Researcher: The target is a GlyGly-CTERM domain-containing protein from Gammaproteobacteria.

Target sequence: MKLLLSVLLFFSTVSLSAEQPISTTTEQRGSEQSEAMSDTSEWVSAQSYSTDVWFHRLELELSGDINNNGFYHQLYLKFDADTNRSSQPVWAEFSLQRPGRAEQLFHISSIFTLYRQSRNDWFAIDTTLEENYPTDYYDLIIRLYDANSGWLVAEISGYDELILADLPLEDYRRDQQVLTVVESYGGSLGVFALFGLSLLLWRQTITRCK

Starting minibinder: QIRVNLDDNMRAEYSNGIIRMVIEYRRPDRRRSRRRRRRRRRRRRRRMRRELKEFMRRVRRLKRRQ

A model of the two together, with the target as the first chain:
């Protein structure tokens, strides 16, 4: 009877639409795409696979901390990757990962070209985390794939690089949360005033109120 | 505003509500890089992780004083 109701409620909530992480990403790239014309890239050998591409510069910006909790809802990532080929078309996949959780792919780029040596062949994304990114520390993962073969040719993550690890991020909706909510305390007295004070200490009591 | 050099190729700064971190790898002559063992780099990386955590702590302290 009551046990059956509890189980049904459980199943009902699970059948709701999956809570998808939602983000908005725009791309930017350097203007050196035309410089690749000096040498047409011909992929003739598979022996130069993943060693042909490497990252030589990364820049990361975190911004948008509206509620001043130290967690940001916007990130800007700019990188410059090089190849041993004169030119190599690739695409990138970008993922965020919380400790102990599955990776969350948030953007798949359009195709861009890497050149053997250029300072203006950089690629950048500007991403806003909109919904369903809990307040946490995230690792950022970048994977480059050869556009002709589909093979992974480069990968970098927080395991490899410190600036990609433990990023304090949250979605925009959580960043909008302003703690002016304790208005109900205007009626009742000390107990509710204590709730306002305990928000500063609630981290130690987050296990729950009794 | 906080600005730190975490290594000769890594910088972190906080200004105007923005955390900015940059790392740039110098492309070494591949002939010479074979002489290096990785042990020293692991220790360096751990040290730099501690320094980055301290940078983030300083950013949080600065934000509280606003």
């Amino acid at each position: 009877m009551k046990l059956l109701l509890s189980v049904l409620l459980f199943f009902s909530t699970v059948s709701l639409s999956a809570e998808q992480p939602i983000s908005t990403t725009t791309e930017q790239r350097g203007s050196e795409q035309s410089e690749a014309m000096s040498d047409t890239s011909e992929w003739v050998s598979a022996q130069s696979y993943s060693t042909d591409v490497w990252f030589h510069r990364l820049e990361l910006e975190l911004s948008g901390d509206i509620n001043n909790n130290g967690f940001y809802h916007q990130l800007y990532l700019k990188f410059d990757a090089d190849t041993n080929r004169s030119s190599q078309p690739v695409w990138a996949e970008f993922s965020l990962q919380r400790p102990g959780r599955a990776e969350q792919l948030f953007h798949i780029s359009s195709i861009f070209t890497l050149y053997r040596q250029s300072r203006n062949d950089w690629f950048a994304i500007d991403t806003t985390l909109e919904e369903n990114y809990p307040t946490d520390y995230y690792d950022l993962i970048i994977r480059l794939y050869d556009a002709n073969s589909g093979w992974l040719v480069a990968e970098i993550s927080g395991y490899d690089e410190l600036i990609l690890a433990d990023l304090p991020l949250e979605d925009y909706r959580r960043d909008q949360q302003v703690l002016t909510v304790v208005e109900s305390y205007g009626g009742s007295l000390g107990v509710f005033a204590l709730f306002g004070l305990s928000l500063l200490l609630w981290r130690q009591t987050i296990t729950r109120c009794k | 505003q906080i600005r730190v050099n975490l290594d000769d190729n890594m910088r972190a700064e906080y200004s105007n509500g923005i955390i900015r971190m940059v790392i740039e790898y110098r492309r070494p002559d591949r002939r010479r890089s074979r002489r290096r063992r990785r042990r020293r780099r692991r220790r360096r990386r751990r040290r730099m992780r501690r320094e980055l955590k301290e940078f983030m702590r300083r950013v949080r302290r600065l934000k509280r004083r606003q």

Every structure and binding outcome here is computed rather than measured.

The first round mutates the binder with Y25D and L52V. Y25 lies against target F55, H56 and E161, hydrogen-bonding to E161, and L52 meets target L162. Is the binder predicted to become less sticky?

Modeller: No, about equally sticky, so the parent stays. D25 keeps only its backbone bond to target H56, and V52 loses steady contact. New contacts from binder R26 to target F55 and H56 may compensate.

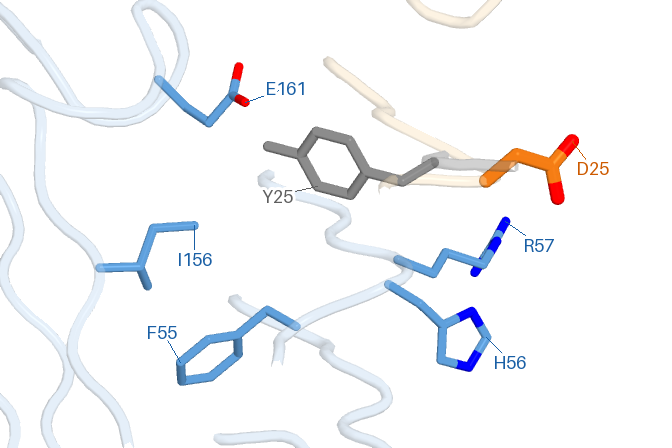
Y25D by target F55, H56 and E161, with the old side chain gray, the new one orange and target residues blue. The close-ups each come from a single predicted structure, whose polar contacts are dashed; the description keeps to bonds found in a majority of the models.

Researcher: Next are Y25M, at that same loop position, and R26P, replacing an arginine without steady contact. Is affinity gained or lost?

Modeller: Predicted affinity rises, making this the parent. M25 additionally reaches target R57, L58 and I156, while P26 makes no steady contact. Flexible methionine may fit this partly hydrophobic patch better, and proline may stiffen the loop, but their effects aren't separated.

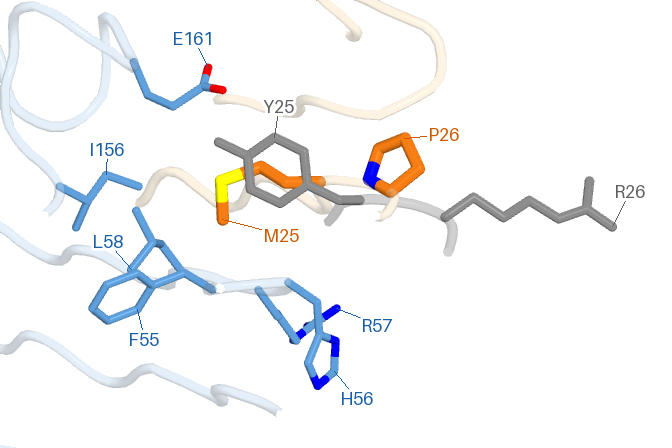
Y25M and R26P with target F55, H56, L58 and I156.

Researcher: Does it bind better with D29G and K63A? D29 has no steady partner, while K63 forms a salt bridge with target D65 and hydrogen bonds with N68 and Y72.

Modeller: No, the prediction is about the same, and neither is kept. A63 only grazes target N68, and binder P28 gains contact with target W54. The lysine's bonds may be worth little if water competes for them.

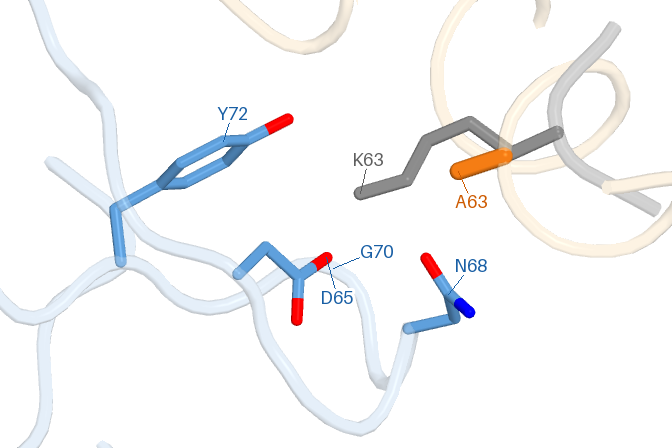
K63A with target D65, N68 and Y72.

Researcher: What's the effect of R20F and M21Q? On the binder's third strand, R20 forms salt bridges with target E59 and E61, while M21 pairs with the target's L60 backbone and touches I163.

Modeller: Strongly negative in the prediction, so both are dropped. No reliable bound arrangement emerges. Phenylalanine cannot complement the glutamates, and glutamine puts a polar group where a hydrophobic one sat; either could be responsible.

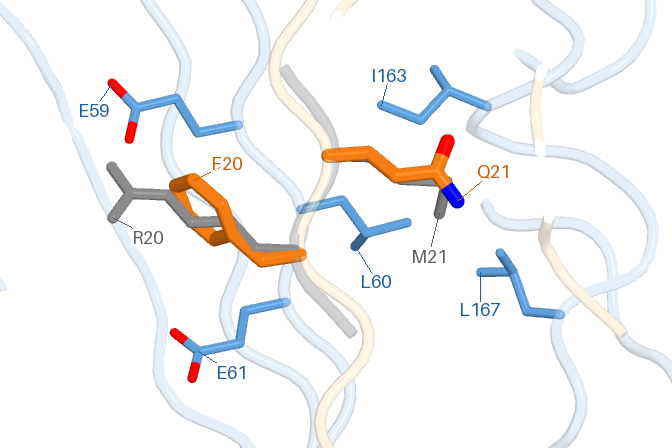
R20F and M21Q with target E59, E61 and I163.

Researcher: Describe the consequence of I18L, R41N and R49F. I18 skims target E61 through S63, R41 skims D160, and R49 rests on L162.

Modeller: Essentially none is predicted, and the parent stays. L18 settles against target E61 and S63, N41 has no steady contact, and F49 still meets L162, suggesting that a ring can replace arginine's hydrocarbon stem there.

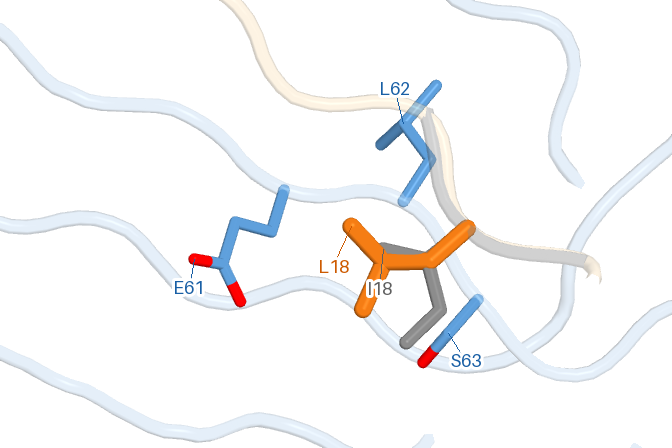
I18L with target E61, L62 and S63.

Researcher: Is it less sticky with D29G and R46P? Neither original residue holds a steady target contact.

Modeller: No, it's predicted to be stickier, and both carry forward. Neither new residue engages the target. Binder P28 gains target W54, but that also happened in the earlier, neutral D29G round, so contacts don't explain the gain.

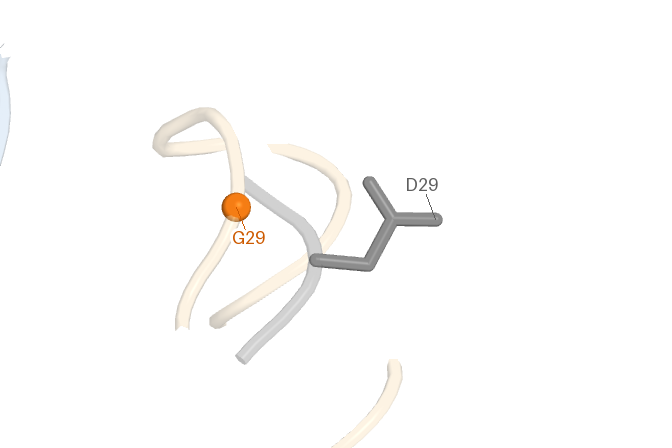
D29G, with no target residue near enough to draw.

Researcher: Do I19V, P28T and R37Y gain or lose affinity? I19 pairs with the target's L62 backbone and touches Y72, P28 rests on W54, and R37 has no steady partner.

Modeller: They gain predicted affinity, giving a new parent. V19 keeps the same contacts, and T28 only brushes target W54. Y37 lies against target E161 and hydrogen-bonds to it, while binder R27 gains contacts with target H56 and D82. These additions plausibly help, though no mutation is isolated.

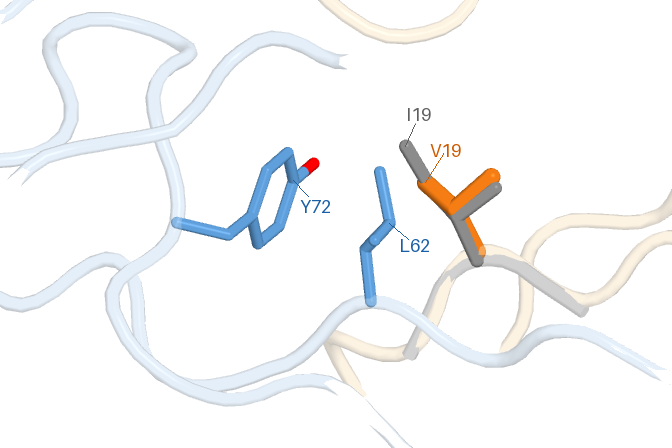
I19V with target L62 and Y72.

Researcher: Is binding better with I23V, R27D and S33I? I23 touches target L58, E161 and I163. R27 contacts target W54, H56 and S118 and forms a salt bridge with D82. S33 has no steady partner.

Modeller: No, predicted binding is similar, so none is kept. V23 preserves the contacts, as suits another strand-favoring hydrophobic residue, and I33 adds none. D27 still meets target W54 and H56 but brings negative charge near D82, suggesting that salt bridge is dispensable.

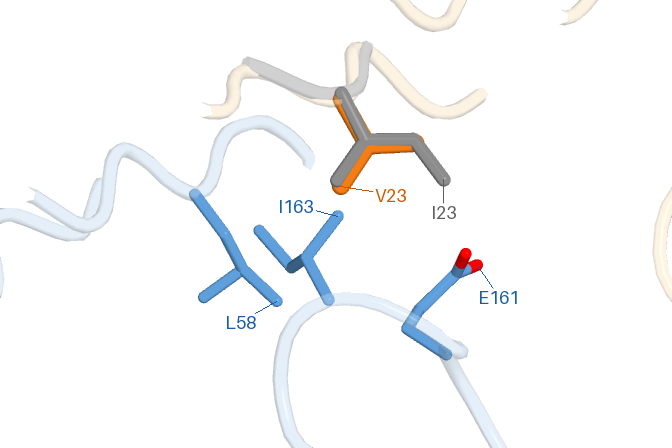
I23V with target L58, E161 and I163.

Researcher: What effect do L62E and K63A have? Binder L62 has no steady contact, and K63 holds target D65, N68 and Y72.

Modeller: Neutral, as modelled, and the parent stays. E62 gains no partner, A63 grazes target N68, and binder R60 picks up target G70. Again, the lysine looks optional.

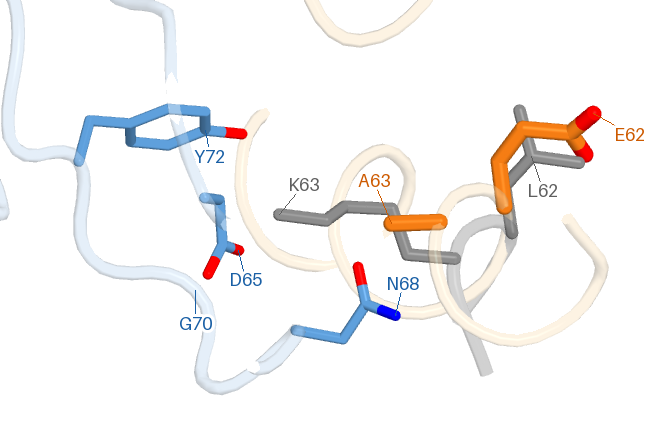
K63A and L62E with target D65, N68 and Y72.

Researcher: And the consequence of I2L, I23V and R27D? I2 has no steady contact, while I23 sits by target L58 and R27 by D82.

Modeller: No real change is predicted, and none carries forward. L2 stays uninvolved, V23 retains its contacts, and D27 touches target H56. Position 23 apparently manages with one carbon fewer.

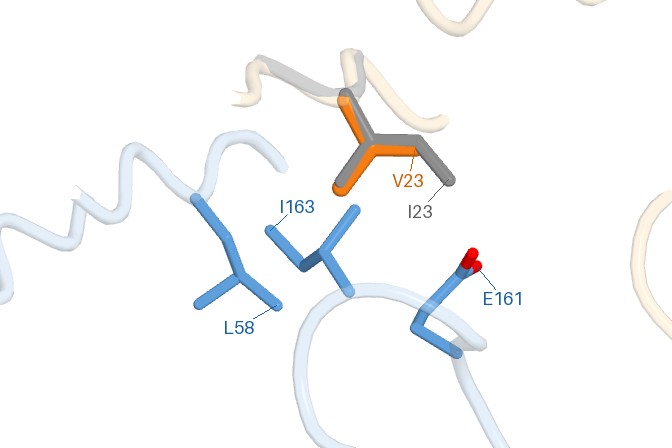
I23V with target L58, E161 and I163.

Researcher: Do R27D and S33I alone make it less sticky? They replace the partner of target D82 and an unengaged serine.

Modeller: No, it's computed to be about as sticky, so the parent stays. D27 hydrogen-bonds to target W54 and touches H56; I33 has no steady partner. Adding I23V to this pair earlier evidently made little difference.

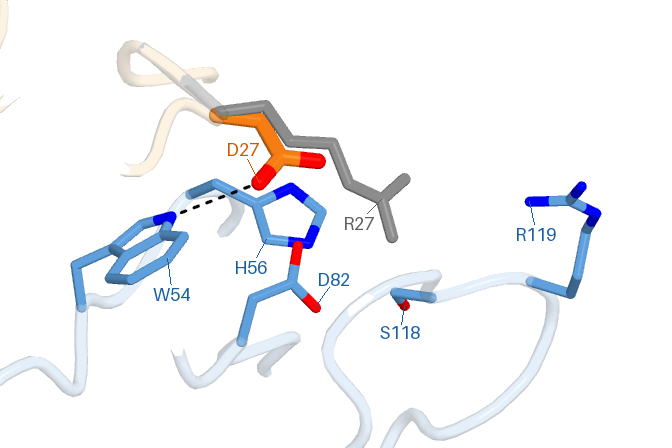
R27D with target W54, H56 and D82.

Researcher: Is affinity gained or lost with N5Q, R27D and E54A? Of the original residues, only R27 steadily touches the target, around H56 and D82.

Modeller: Neither, by prediction, and none is kept. Q5 and A54 remain unengaged, and D27 meets target H56. Its repulsion with D82 seems mild, perhaps because a loop can adjust.

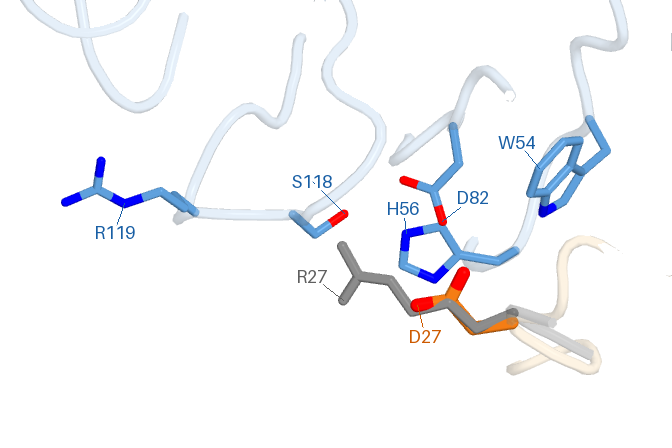
R27D with target H56, D82 and S118.

Researcher: Does it bind better with E24N and R45W? E24 forms a salt bridge with target R57. R45, in the helix, bonds to the target backbone at G158 and Y159 and touches L162.

Modeller: No, the prediction is about level, and the parent stays. N24 hydrogen-bonds to target R57, and W45 lies across D160, E161 and L162. The ring's broad surface may make up for the lost hydrogen bonds.

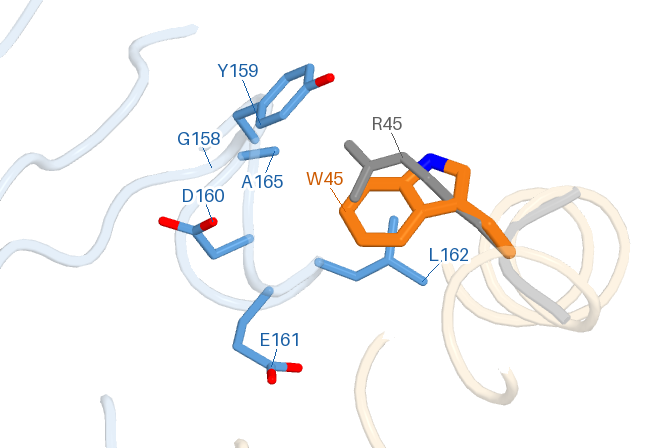
R45W with target G158 through L162.

Researcher: What's the effect of R34K and R60L? R34 forms a salt bridge with target D52 and rests on W54, while R60 just brushes Y137.

Modeller: Predicted neutral, so neither is kept. K34 preserves both interactions, probably because it is also long and positive. L60 only skims target N68 through G70.

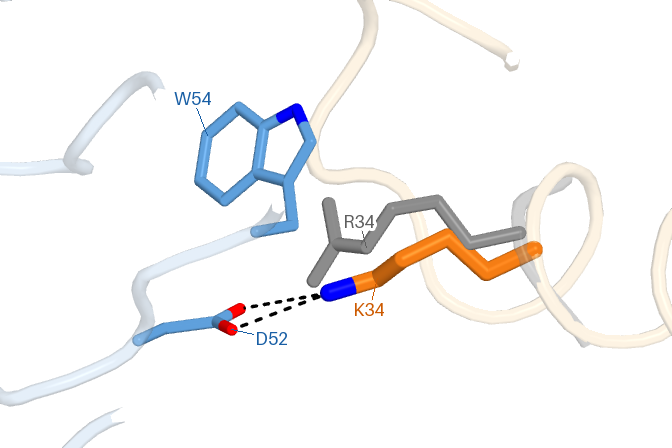
R34K with target D52 and W54.

Researcher: What follows from R45W and R65A? R45 holds the target's G158 and Y159 backbone and L162; R65 has no steady partner.

Modeller: Little or no predicted change, and the parent stays. W45 again covers target D160 through L162, and A65 is unengaged, supporting the idea that position 45 can trade hydrogen bonds for packing.

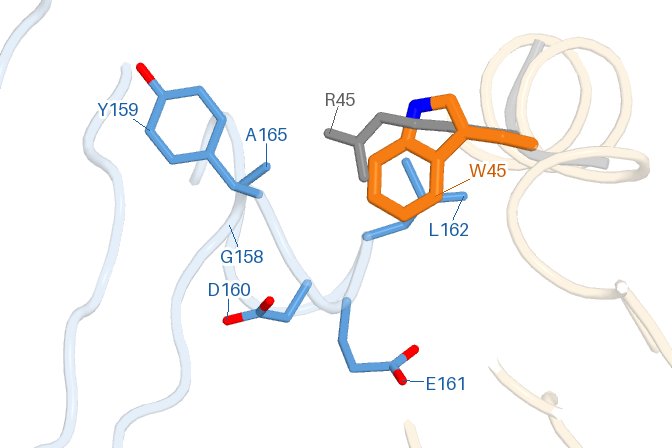
R45W with target D160, E161 and L162.

Researcher: Is it less sticky with G17L and R27Q? G17, just before the third strand, lightly touches target L62 through G64 and Y72. R27 pairs with target D82.

Modeller: Yes, far less sticky by prediction, with no dependable placement, so both are dropped. Since position 27 accepts even aspartate, I suspect G17L, though it isn't isolated. Leucine might crowd the target or disfavor a turn that glycine allows.

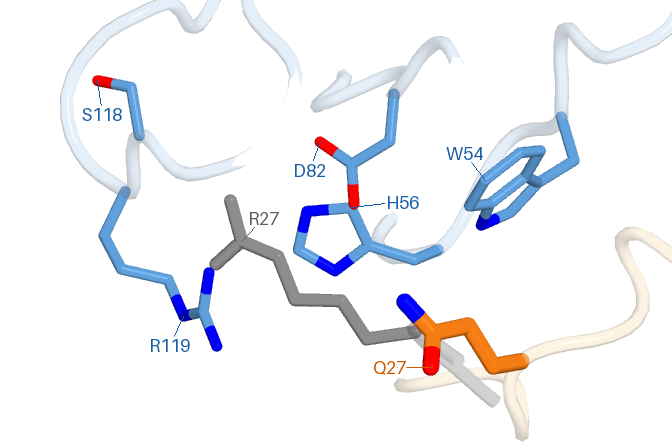
R27Q with target W54, H56 and D82.

Researcher: Do R45D and M56R gain or lose affinity? R45 grips the target loop from G158 to L162, and M56 grazes P168.

Modeller: They lose predicted affinity, and the parent stays. D45 hardly reaches target L162, although R56 bonds to the target backbone at A165 and D166. A short acid may suit this acidic loop poorly, lacking the reach of arginine or tryptophan, but M56R could also contribute.

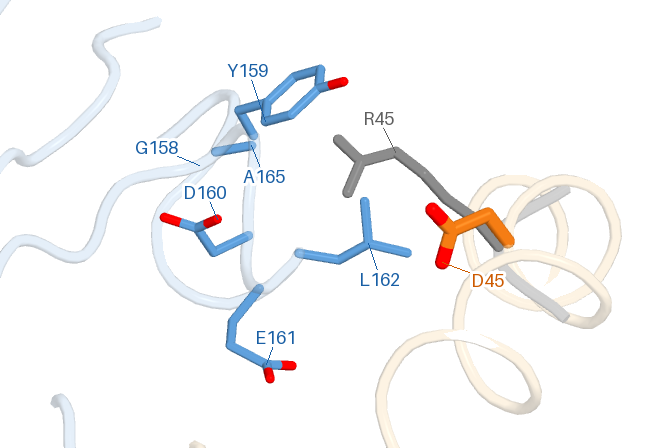
R45D with target D160, E161 and L162.

Researcher: Is binding better with R27K and L52E? R27 contacts target W54, H56, D82 and S118, and L52 sits against L162.

Modeller: No, it's predicted to be far worse, and neither is kept. The binder shifts: K27 touches only target W54, E52 scarcely meets L162, and binder R34 loses target D52 and W54. Valine was tolerated at 52 in the first round, so the likely problem is introducing charge beside a hydrophobic residue, though R27K may share the blame.

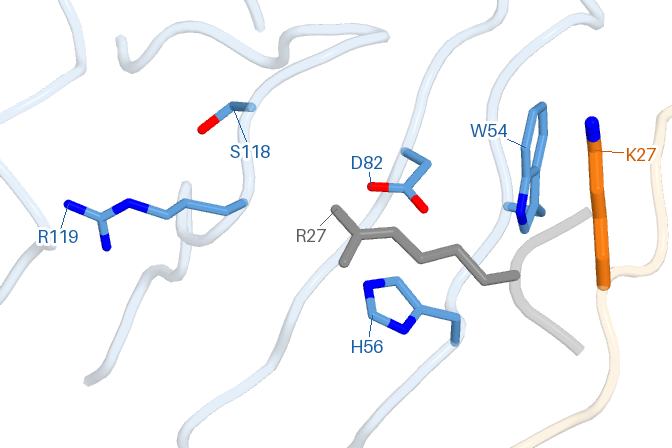
R27K with target W54, H56 and D82.

Researcher: Which design is best overall, and what does this target want?

Modeller: The best carries I19V, Y25M, R26P, P28T, D29G, R37Y and R46P. It is predicted to bind far better than the start, with a confidently modelled interface.

Final sequence: QIRVNLDDNMRAEYSNGIVRMVIEMPRTGRRRSRRRYRRRRRRRRPRMRRELKEFMRRVRRLKRRQ

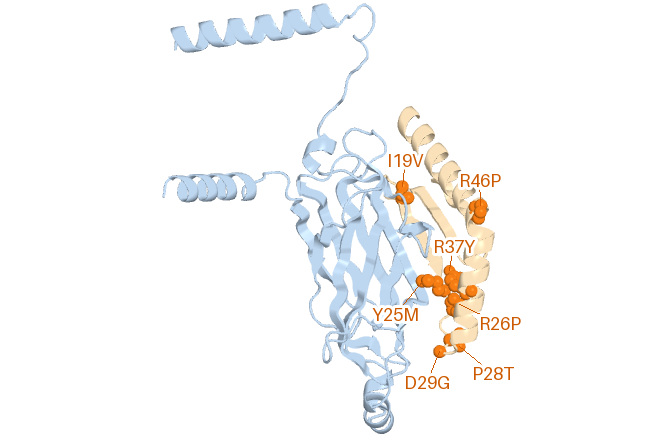
The final complex, with the target pale blue, the binder pale orange and changed side chains as orange spheres.

The predictions favor a binder strand whose positions 19, 21, 23 and 25 pair with the target backbone at L62, L60, L58 and H56. These positions carry hydrophobic side chains: valine or isoleucine at 19 and 23, and methionine at 21 and 25. Between them, R20 complements target E59 and E61, and a polar residue at 24 meets target R57.

Along the helix, they favor a positive residue at 34 for target D52, tyrosine at 37 for E161, and large side chains at 45 and 49 plus a hydrophobic one at 52 around L162. The salt bridges from binder R27 and K63 appear optional. Avoid acids at 45 and 52, bulk at 17, and losing R20 and M21 together, remembering that each warning comes from paired mutations.